Designing a minibinder against deazaflavin-dependent nitroreductase

Target, deazaflavin-dependent nitroreductase from Actinomycetes: MIVHQVGAVTAIAASKAGQPELPGWYHNLRAHPDTTIEVGPDRREVHARIATDAERAALWPGFVAIFPAFDLYQRAIGTRPIPIVILEPR

Starting binder: EEEILAAIRAFIERLKEFLRKVPDDRLARRVLRKLEGMDDRSLRRLYREAERMINENISYARIPDNPDPLEDYLDAFGDFMFMILSQ

Structure prediction before any mutation:
């Protein structure tokens, strides 16, 4: 997953490269939010939560700055917002 | 390698169908045109470049406990494919 980090905030967008379904990892994180992630060589113990609508709006431009196709993904999916998952250190 | 490439070909066919639904989008049109013109040599280059980006990108996270690593890989491949082909 493409990760956006702003200060201490680590976040990932839950998309299947623009396909209409939500990715399996998103469903798995919702069911089991305390997990480990790997970012390059770094392993992190995290608690996953879904960004609020306000948090999503604030974070979305950062994802698009890294990867402009996220706006294309959102246009193709339509009215359902692509969820952003916030990964908090635990 | 050949099993992964077969999965990528099927995944690309699904993405081409998705991209055809957004014909007014300049990015979608550019990527679709490149995918439709892609021969086997170009596909293998794309795969190797995307693989390198997945393995080396500090903005990419992996969830090692997720039970479907092929799905996760193909979705990551799609993201980097869009990055590569949109240039």
């Amino acid at each position: 997953m493409i990760v956006h980090q702003v200060g201490a905030v680590t976040a990932i967008a839950a998309s299947k490269a623009g396909q209409p379904e939500l990715p399996g990892w998103y469903h798995n994180l919702r069911a089991h939010p305390d997990t480990t992630i790997e970012v390059g060589p770094d392993r992190r113990e995290v608690h996953a939560r879904i960004a609020t609508d306000a948090e999503r709006a604030a974070l979305w431009p950062g994802f698009v700055a890294i990867f402009p196709a996220f706006d294309l993904y959102q246009r193709a999916i339509g009215t359902r917002p692509i969820p952003i998952v916030i990964l908090e250190p635990r | 390698e050949e099993e992964i490439l077969a999965a990528i070909r099927a995944f690309i066919e699904r993405l081409k169908e998705f991209l055809r639904k957004v014909p007014d989008d300049r990015l979608a049109r550019r990527v679709l045109r490149k995918l439709e013109g892609m021969d086997d040599r170009s596909l293998r280059r794309l795969y190797r470049e995307a693989e390198r980006m997945i393995n080396e990108n500090i903005s990419y996270a992996r969830i090692p406990d997720n039970p479907d690593p092929l799905e996760d890989y193909l979705d990551a491949f799609g993201d980097f494919m869009f990055m590569i082909l949109s240039q």

Every structure and binding outcome here is computed, and none has been measured.

Problem 1. Which direction does predicted binding move with F18M+A28G+A76S? Solution. Upward, making this variant the current lead. In the binder's first helix, M18 covers target G18 and A76 as the phenylalanine did. Binder G28 largely withdraws from target L72, and binder S76 only grazes target M1. Binder L19 and V22 now reach target L72 and R75 respectively, suggesting a closer fit, though no single substitution can be credited.

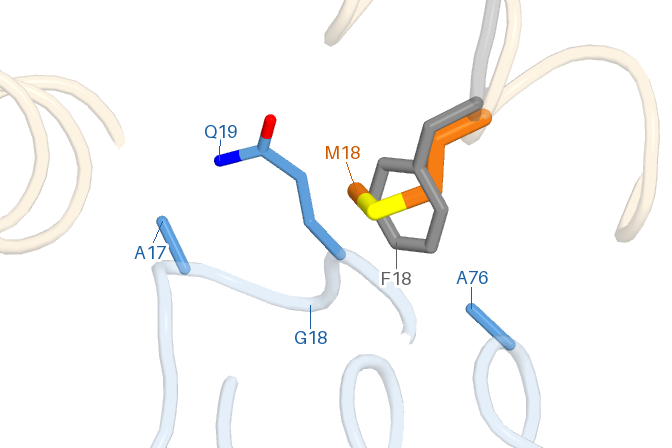
F18M near target A17, G18, Q19 and A76, with the old side chain gray, the new one orange and target residues blue. Here and below, any dashes link polar atoms that lie close in one sampled model; the text goes by what most predictions agree on, which may be fewer bonds.

Problem 2. What would you expect L27A+I54L+P64V to do to binding strength? Solution. Probably weaken it, so the lead stands. Shortening L27 in the binder's second helix removes its packing against target P68 and A69. That loss may outweigh the new contacts of binder V64 with the target strand around T36. Binder position 54 stays off the interface.

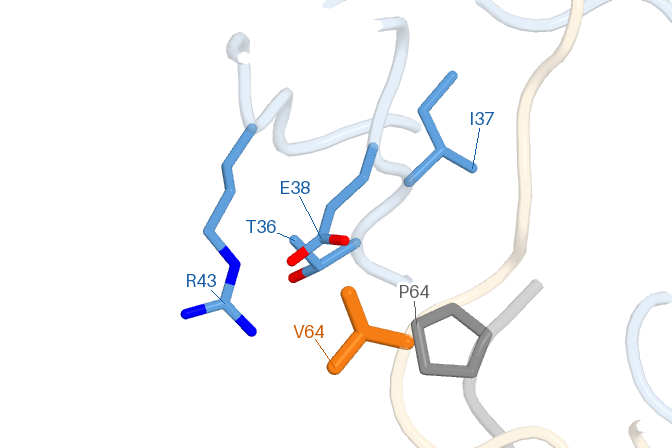
P64V beside target T36, I37, E38 and R43.

Problem 3. How should N57F+S59H rank against the current lead? Solution. Below it, by prediction. Both new binder loop residues touch target I66, binder F57 also meets target I2, and the backbone hydrogen bond from binder position 59 to target V3 survives. These added contacts do not explain the decline.

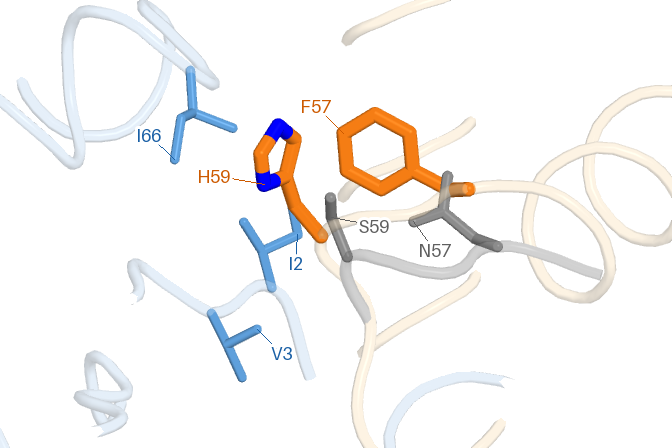
N57F+S59H beside target I2, V3 and I66.

Problem 4. Does P64V+F80M damage binding? Solution. It doesn't; predicted binding improves, and this variant becomes the lead. Binder P64 touched only target E38, whereas valine packs against target T36, I37, E38 and R43 and forms a backbone hydrogen bond with T36. Unlike proline, valine has a backbone NH to offer a strand. It is the likelier contributor, since binder position 80 makes no lasting target contact, but it is not tested alone.

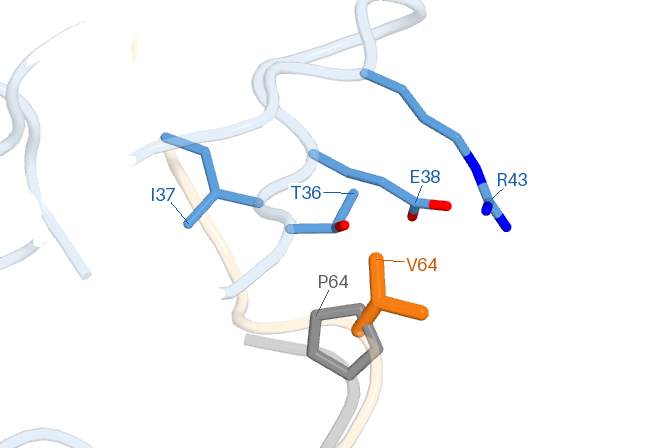
P64V with target T36, I37, E38 and R43.

Problem 5. Does V64Q+D79M show enhanced affinity over the current lead? Solution. No, predicted affinity is greatly diminished. Binder Q64 keeps the backbone bond but gives up valine's packing. In the binder's fourth helix, M79 lies against target I2, F67 and F70 but loses aspartate's hydrogen bond to target Y73. The salt bridge from binder D75 to target K16 also disappears. Either substitution could be responsible.

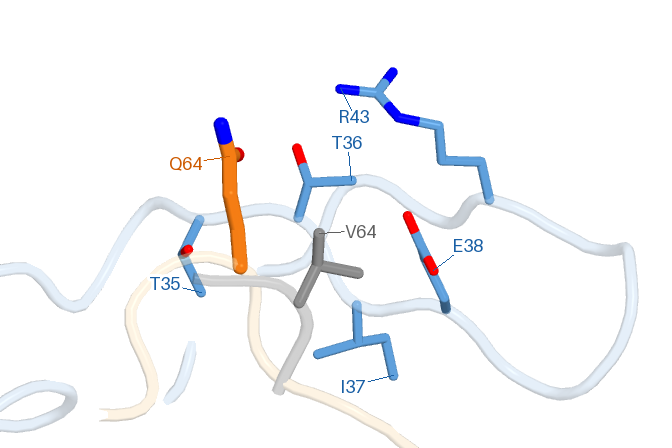
V64Q beside target T36, I37, E38 and R43.

Problem 6. Would you keep E1S+S59H+Y60H or drop it? Solution. Keep it as the new lead; predicted binding improves. Binder H59 adds packing against target I66, while binder H60 holds on to target M1 and releases target I2. Binder A61 gains contact with target V3, and binder S76 hydrogen-bonds to the backbone of target M1, so the target's first strand may be better seated. Binder position 1 remains out of contact.

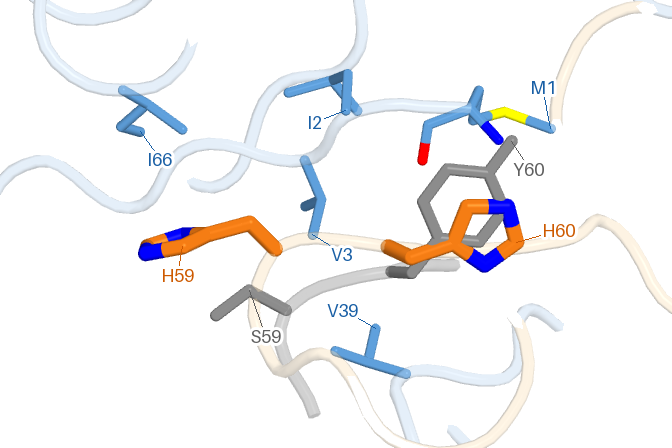
S59H+Y60H near target M1, I2, V3 and I66.

Problem 7. Which way does modelled binding move with L27A+K34R+E71D? Solution. Downward. Binder A27 again loses target P68 and A69, and binder position 34 stays clear of the target. In the binder's fourth helix, the shorter D71 keeps the salt bridge to target K16 but misses the backbone of target G24. Both L27A and E71D are plausible causes.

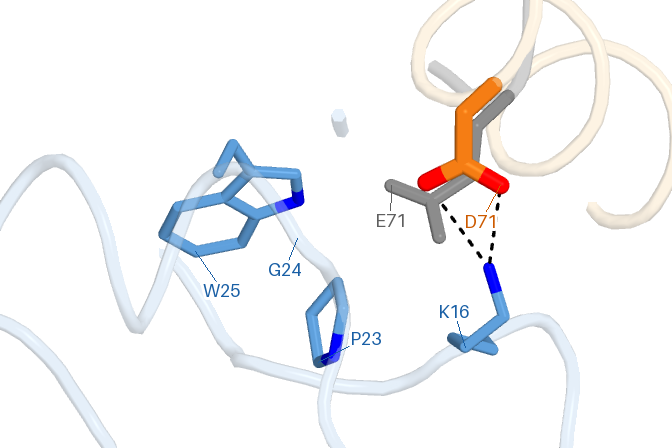
E71D near target K16, P23, G24 and W25.

Problem 8. What, if anything, would you expect D25R+G37R to do to binding? Solution. Probably nothing much, and the lead is unchanged. Binder loop residue 25 trades a salt bridge with target R75 for one with target D71, still resting on target L72. Its positive charge now lies near target R75, so gain and cost may cancel. Binder R37 finds no partner on the target.

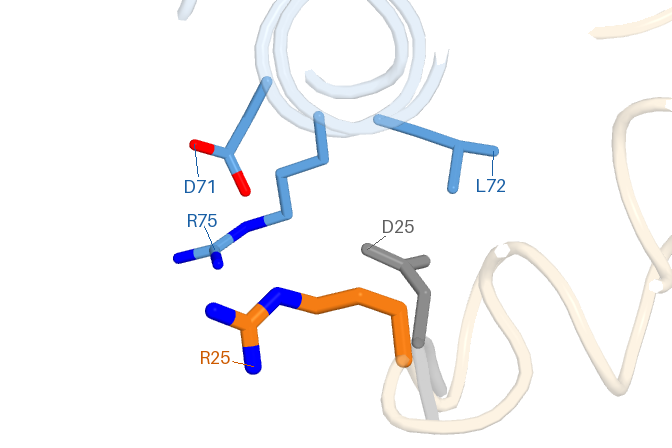
D25R beside target D71, L72 and R75.

Problem 9. Where should D25R+Y47L+E71S rank against the current lead? Solution. Below it in predicted binding. Binder R25 repeats the exchange that seemed neutral before. Binder S71 reduces the salt bridge with target K16 to a hydrogen bond and loses target G24. This points to E71S, although Y47L, away from the interface, could affect the binder's fold.

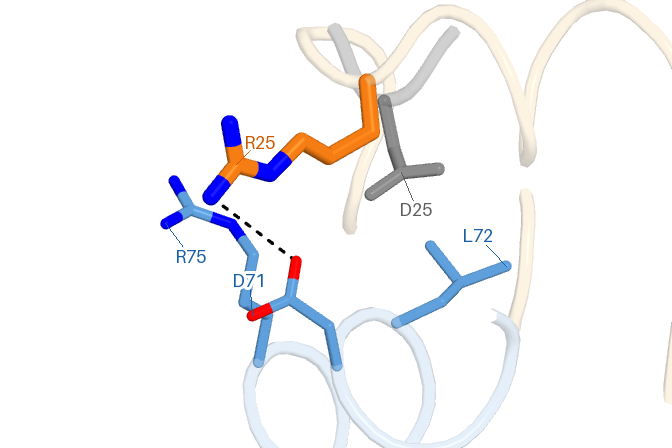
D25R with target D71, L72 and R75.

Problem 10. Does F11A+L19M+E71F damage binding? Solution. It does; predicted binding suffers badly. Binder F71 has no charge to pair with target K16 and loses the bond to target G24. In the binder's first helix, M19 lets go of target L72, and A11 loses a faint touch on target A17 and Q19. Losses in several patches may account for the size of the drop.

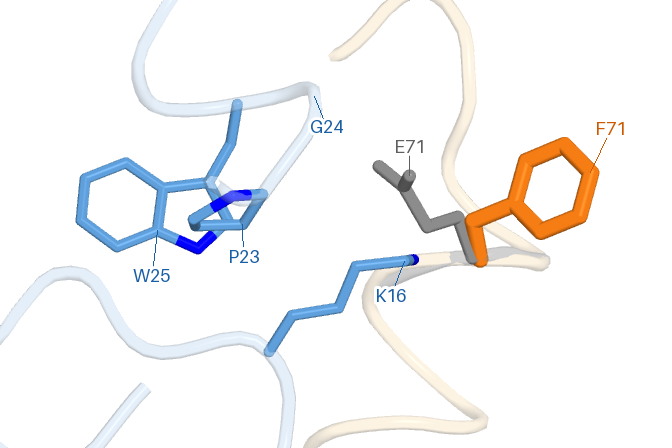
E71F near target K16, P23, G24 and W25.

Problem 11. Does D25E+A61V+E71D enhance affinity over the current lead? Solution. No, computed affinity is diminished. Binder E25 retains the salt bridge to target R75, and V61 on the binder's strand extends its packing to target M1, I12, I37 and V39. Binder D71 keeps both target K16 and G24 this time. Apart from binder R62 losing its packing on target E38, the contacts offer little explanation.

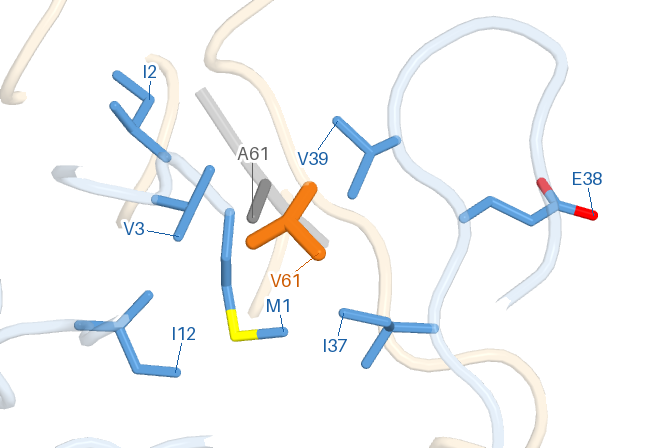
A61V among target M1, V3, I12, I37 and V39.

Problem 12. Would you keep N55G+N66Y+D72Y or drop it? Solution. Drop it; predicted binding falls sharply. Both binder tyrosines press against target W25, which their predecessors only brushed, while binder L15, L19 and L27 lose target A17, L72 and P68 respectively. The bulky rings may shift the binder. Glycine at binder position 55, outside the interface, may also loosen the third helix.

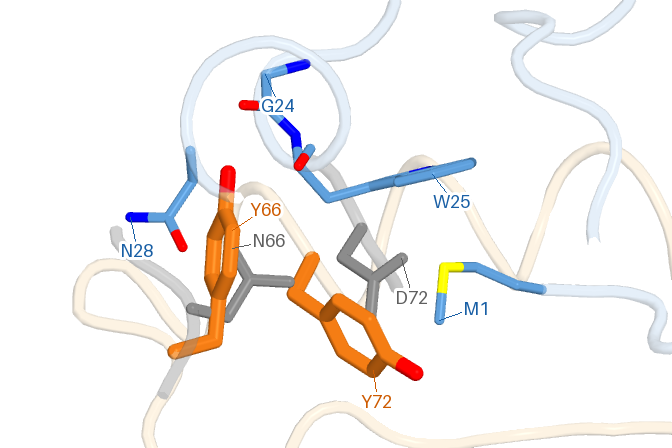
N66Y+D72Y near target M1, G24, W25 and N28.

Problem 13. Which direction does predicted binding take with G28A+D75G+D79N? Solution. Downward. Binder A28 regains packing against target L72, and binder N79 preserves aspartate's contacts, including the bond to target Y73. Binder G75, however, forfeits the salt bridge to target K16 and puts a flexible residue in a helix, making it the likeliest cause.

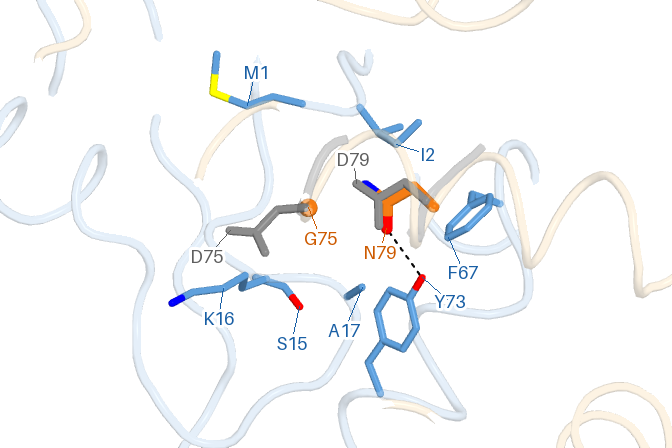
D75G+D79N near target I2, K16, A17, F67 and Y73.

Problem 14. What would you expect A6R+A61S+E71D to do to binding strength? Solution. Probably weaken it. Binder R6 stays off the target. Binder S61 adds a hydrogen bond to the backbone of target M1 but puts a polar group beside hydrophobic target V3 and V39. Binder D71 keeps target K16 and loses target G24. Either change may matter, though that lost bond cannot explain every E71D result, since variant 11 retains it.

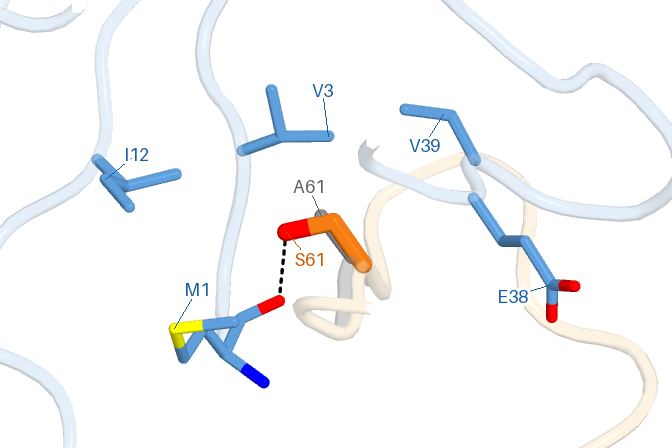
A61S among target M1, V3, I12, E38 and V39.

Problem 15. How should E71S+F82V rank against the current lead? Solution. Below it, as modelled. F82 in the binder's fourth helix spans target F67, A69, L72 and Y73, whereas the smaller valine reaches only the first of these. Binder S71 scarcely meets target K16. Lost hydrophobic coverage and lost charge pairing may both contribute.

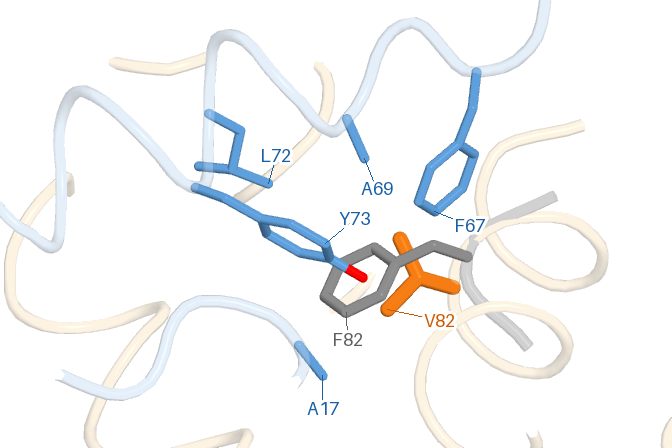
F82V beside target F67, A69, L72 and Y73.

Problem 16. Does L15A+R62P+F82Y harm binding? Solution. It doesn't; predicted binding is about stable, and the lead stays. Binder Y82 covers the same patch as phenylalanine. Binder A15 loses target A17, and binder P62 loses its backbone bond and salt bridge to target E38 while still touching it. The contacts leave unclear why this costs so little, though a new bond from binder D65 to target N28 may help.

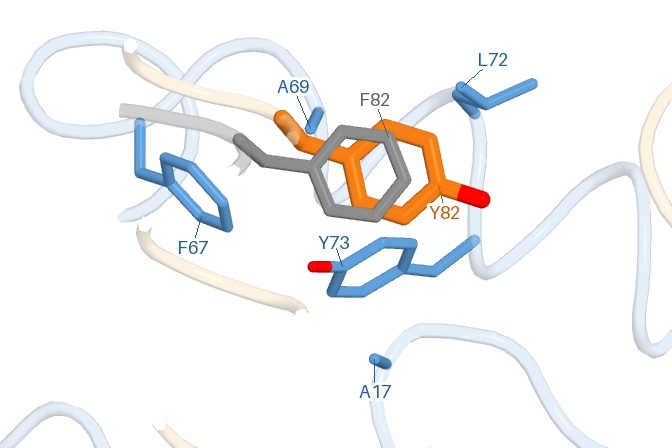
F82Y beside target F67, A69, L72 and Y73.

Problem 17. Does D25W+P67Q+D79L show enhanced affinity over the current lead? Solution. No, expected affinity is much diminished. Binder W25 replaces the salt bridge to target R75 with packing, and binder Q67 loses proline's contact with target N28. Binder L79, like methionine earlier, gains target F70 but loses the hydrogen bond to target Y73. The two steep declines suggest that this polar contact matters, although neither variant isolates it.

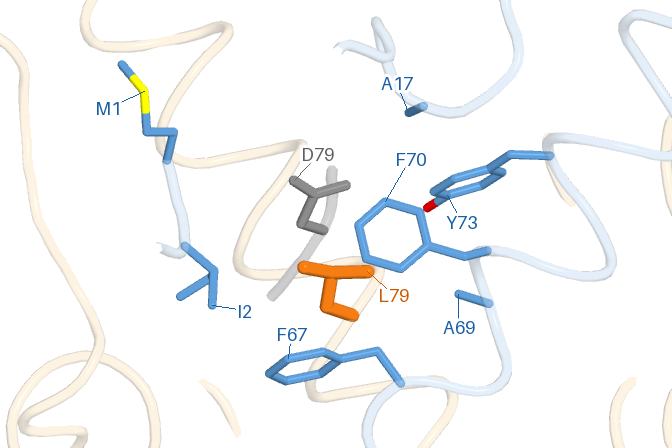
D79L near target I2, F67, F70 and Y73.

The best design overall is variant 6, which carries E1S+F18M+A28G+S59H+Y60H+P64V+A76S+F80M. It is predicted to bind far better than the starting binder, with a confidently modelled interface.

Final binder: SEEILAAIRAFIERLKEMLRKVPDDRLGRRVLRKLEGMDDRSLRRLYREAERMINENIHHARIVDNPDPLEDYLDSFGDMMFMILSQ

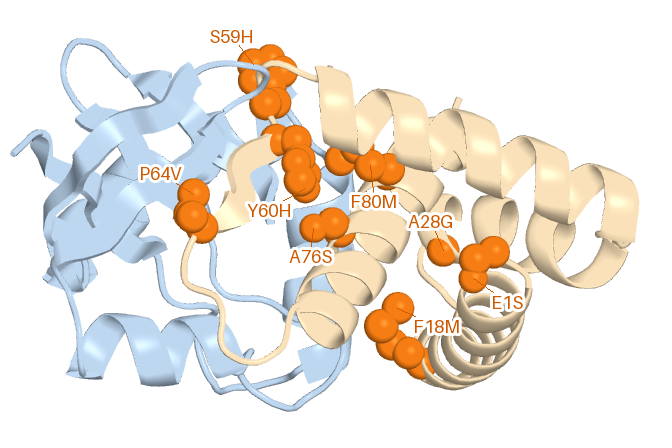
The final complex, with the target pale blue, the binder pale orange and side chains that differ from the start shown as orange spheres.

What does this target want from a binder? The predictions favor backbone pairing between binder residues 59 to 64 and target M1, V3, T36 and E38. The preferred combination has histidines at binder positions 59 and 60, a small alanine at 61 and valine at 64, which supplies both a backbone bond and packing. Against the target's hydrophobic patch from F67 to A76, they favor binder M18, L19 and L27, with an aromatic ring at 82.

The predictions also favor polar partners in the binder's fourth helix: E71 and D75 for target K16, and a hydrogen-bonding residue such as binder D79 for target Y73. Every variant that replaces binder E71 fares worse, even with aspartate, though each carries other substitutions too. The binder changes to avoid appear to be trimming L27, D75 or F82, making position 79 hydrophobic, and crowding target W25 with large rings. Extra contacts alone do not ensure better predicted binding.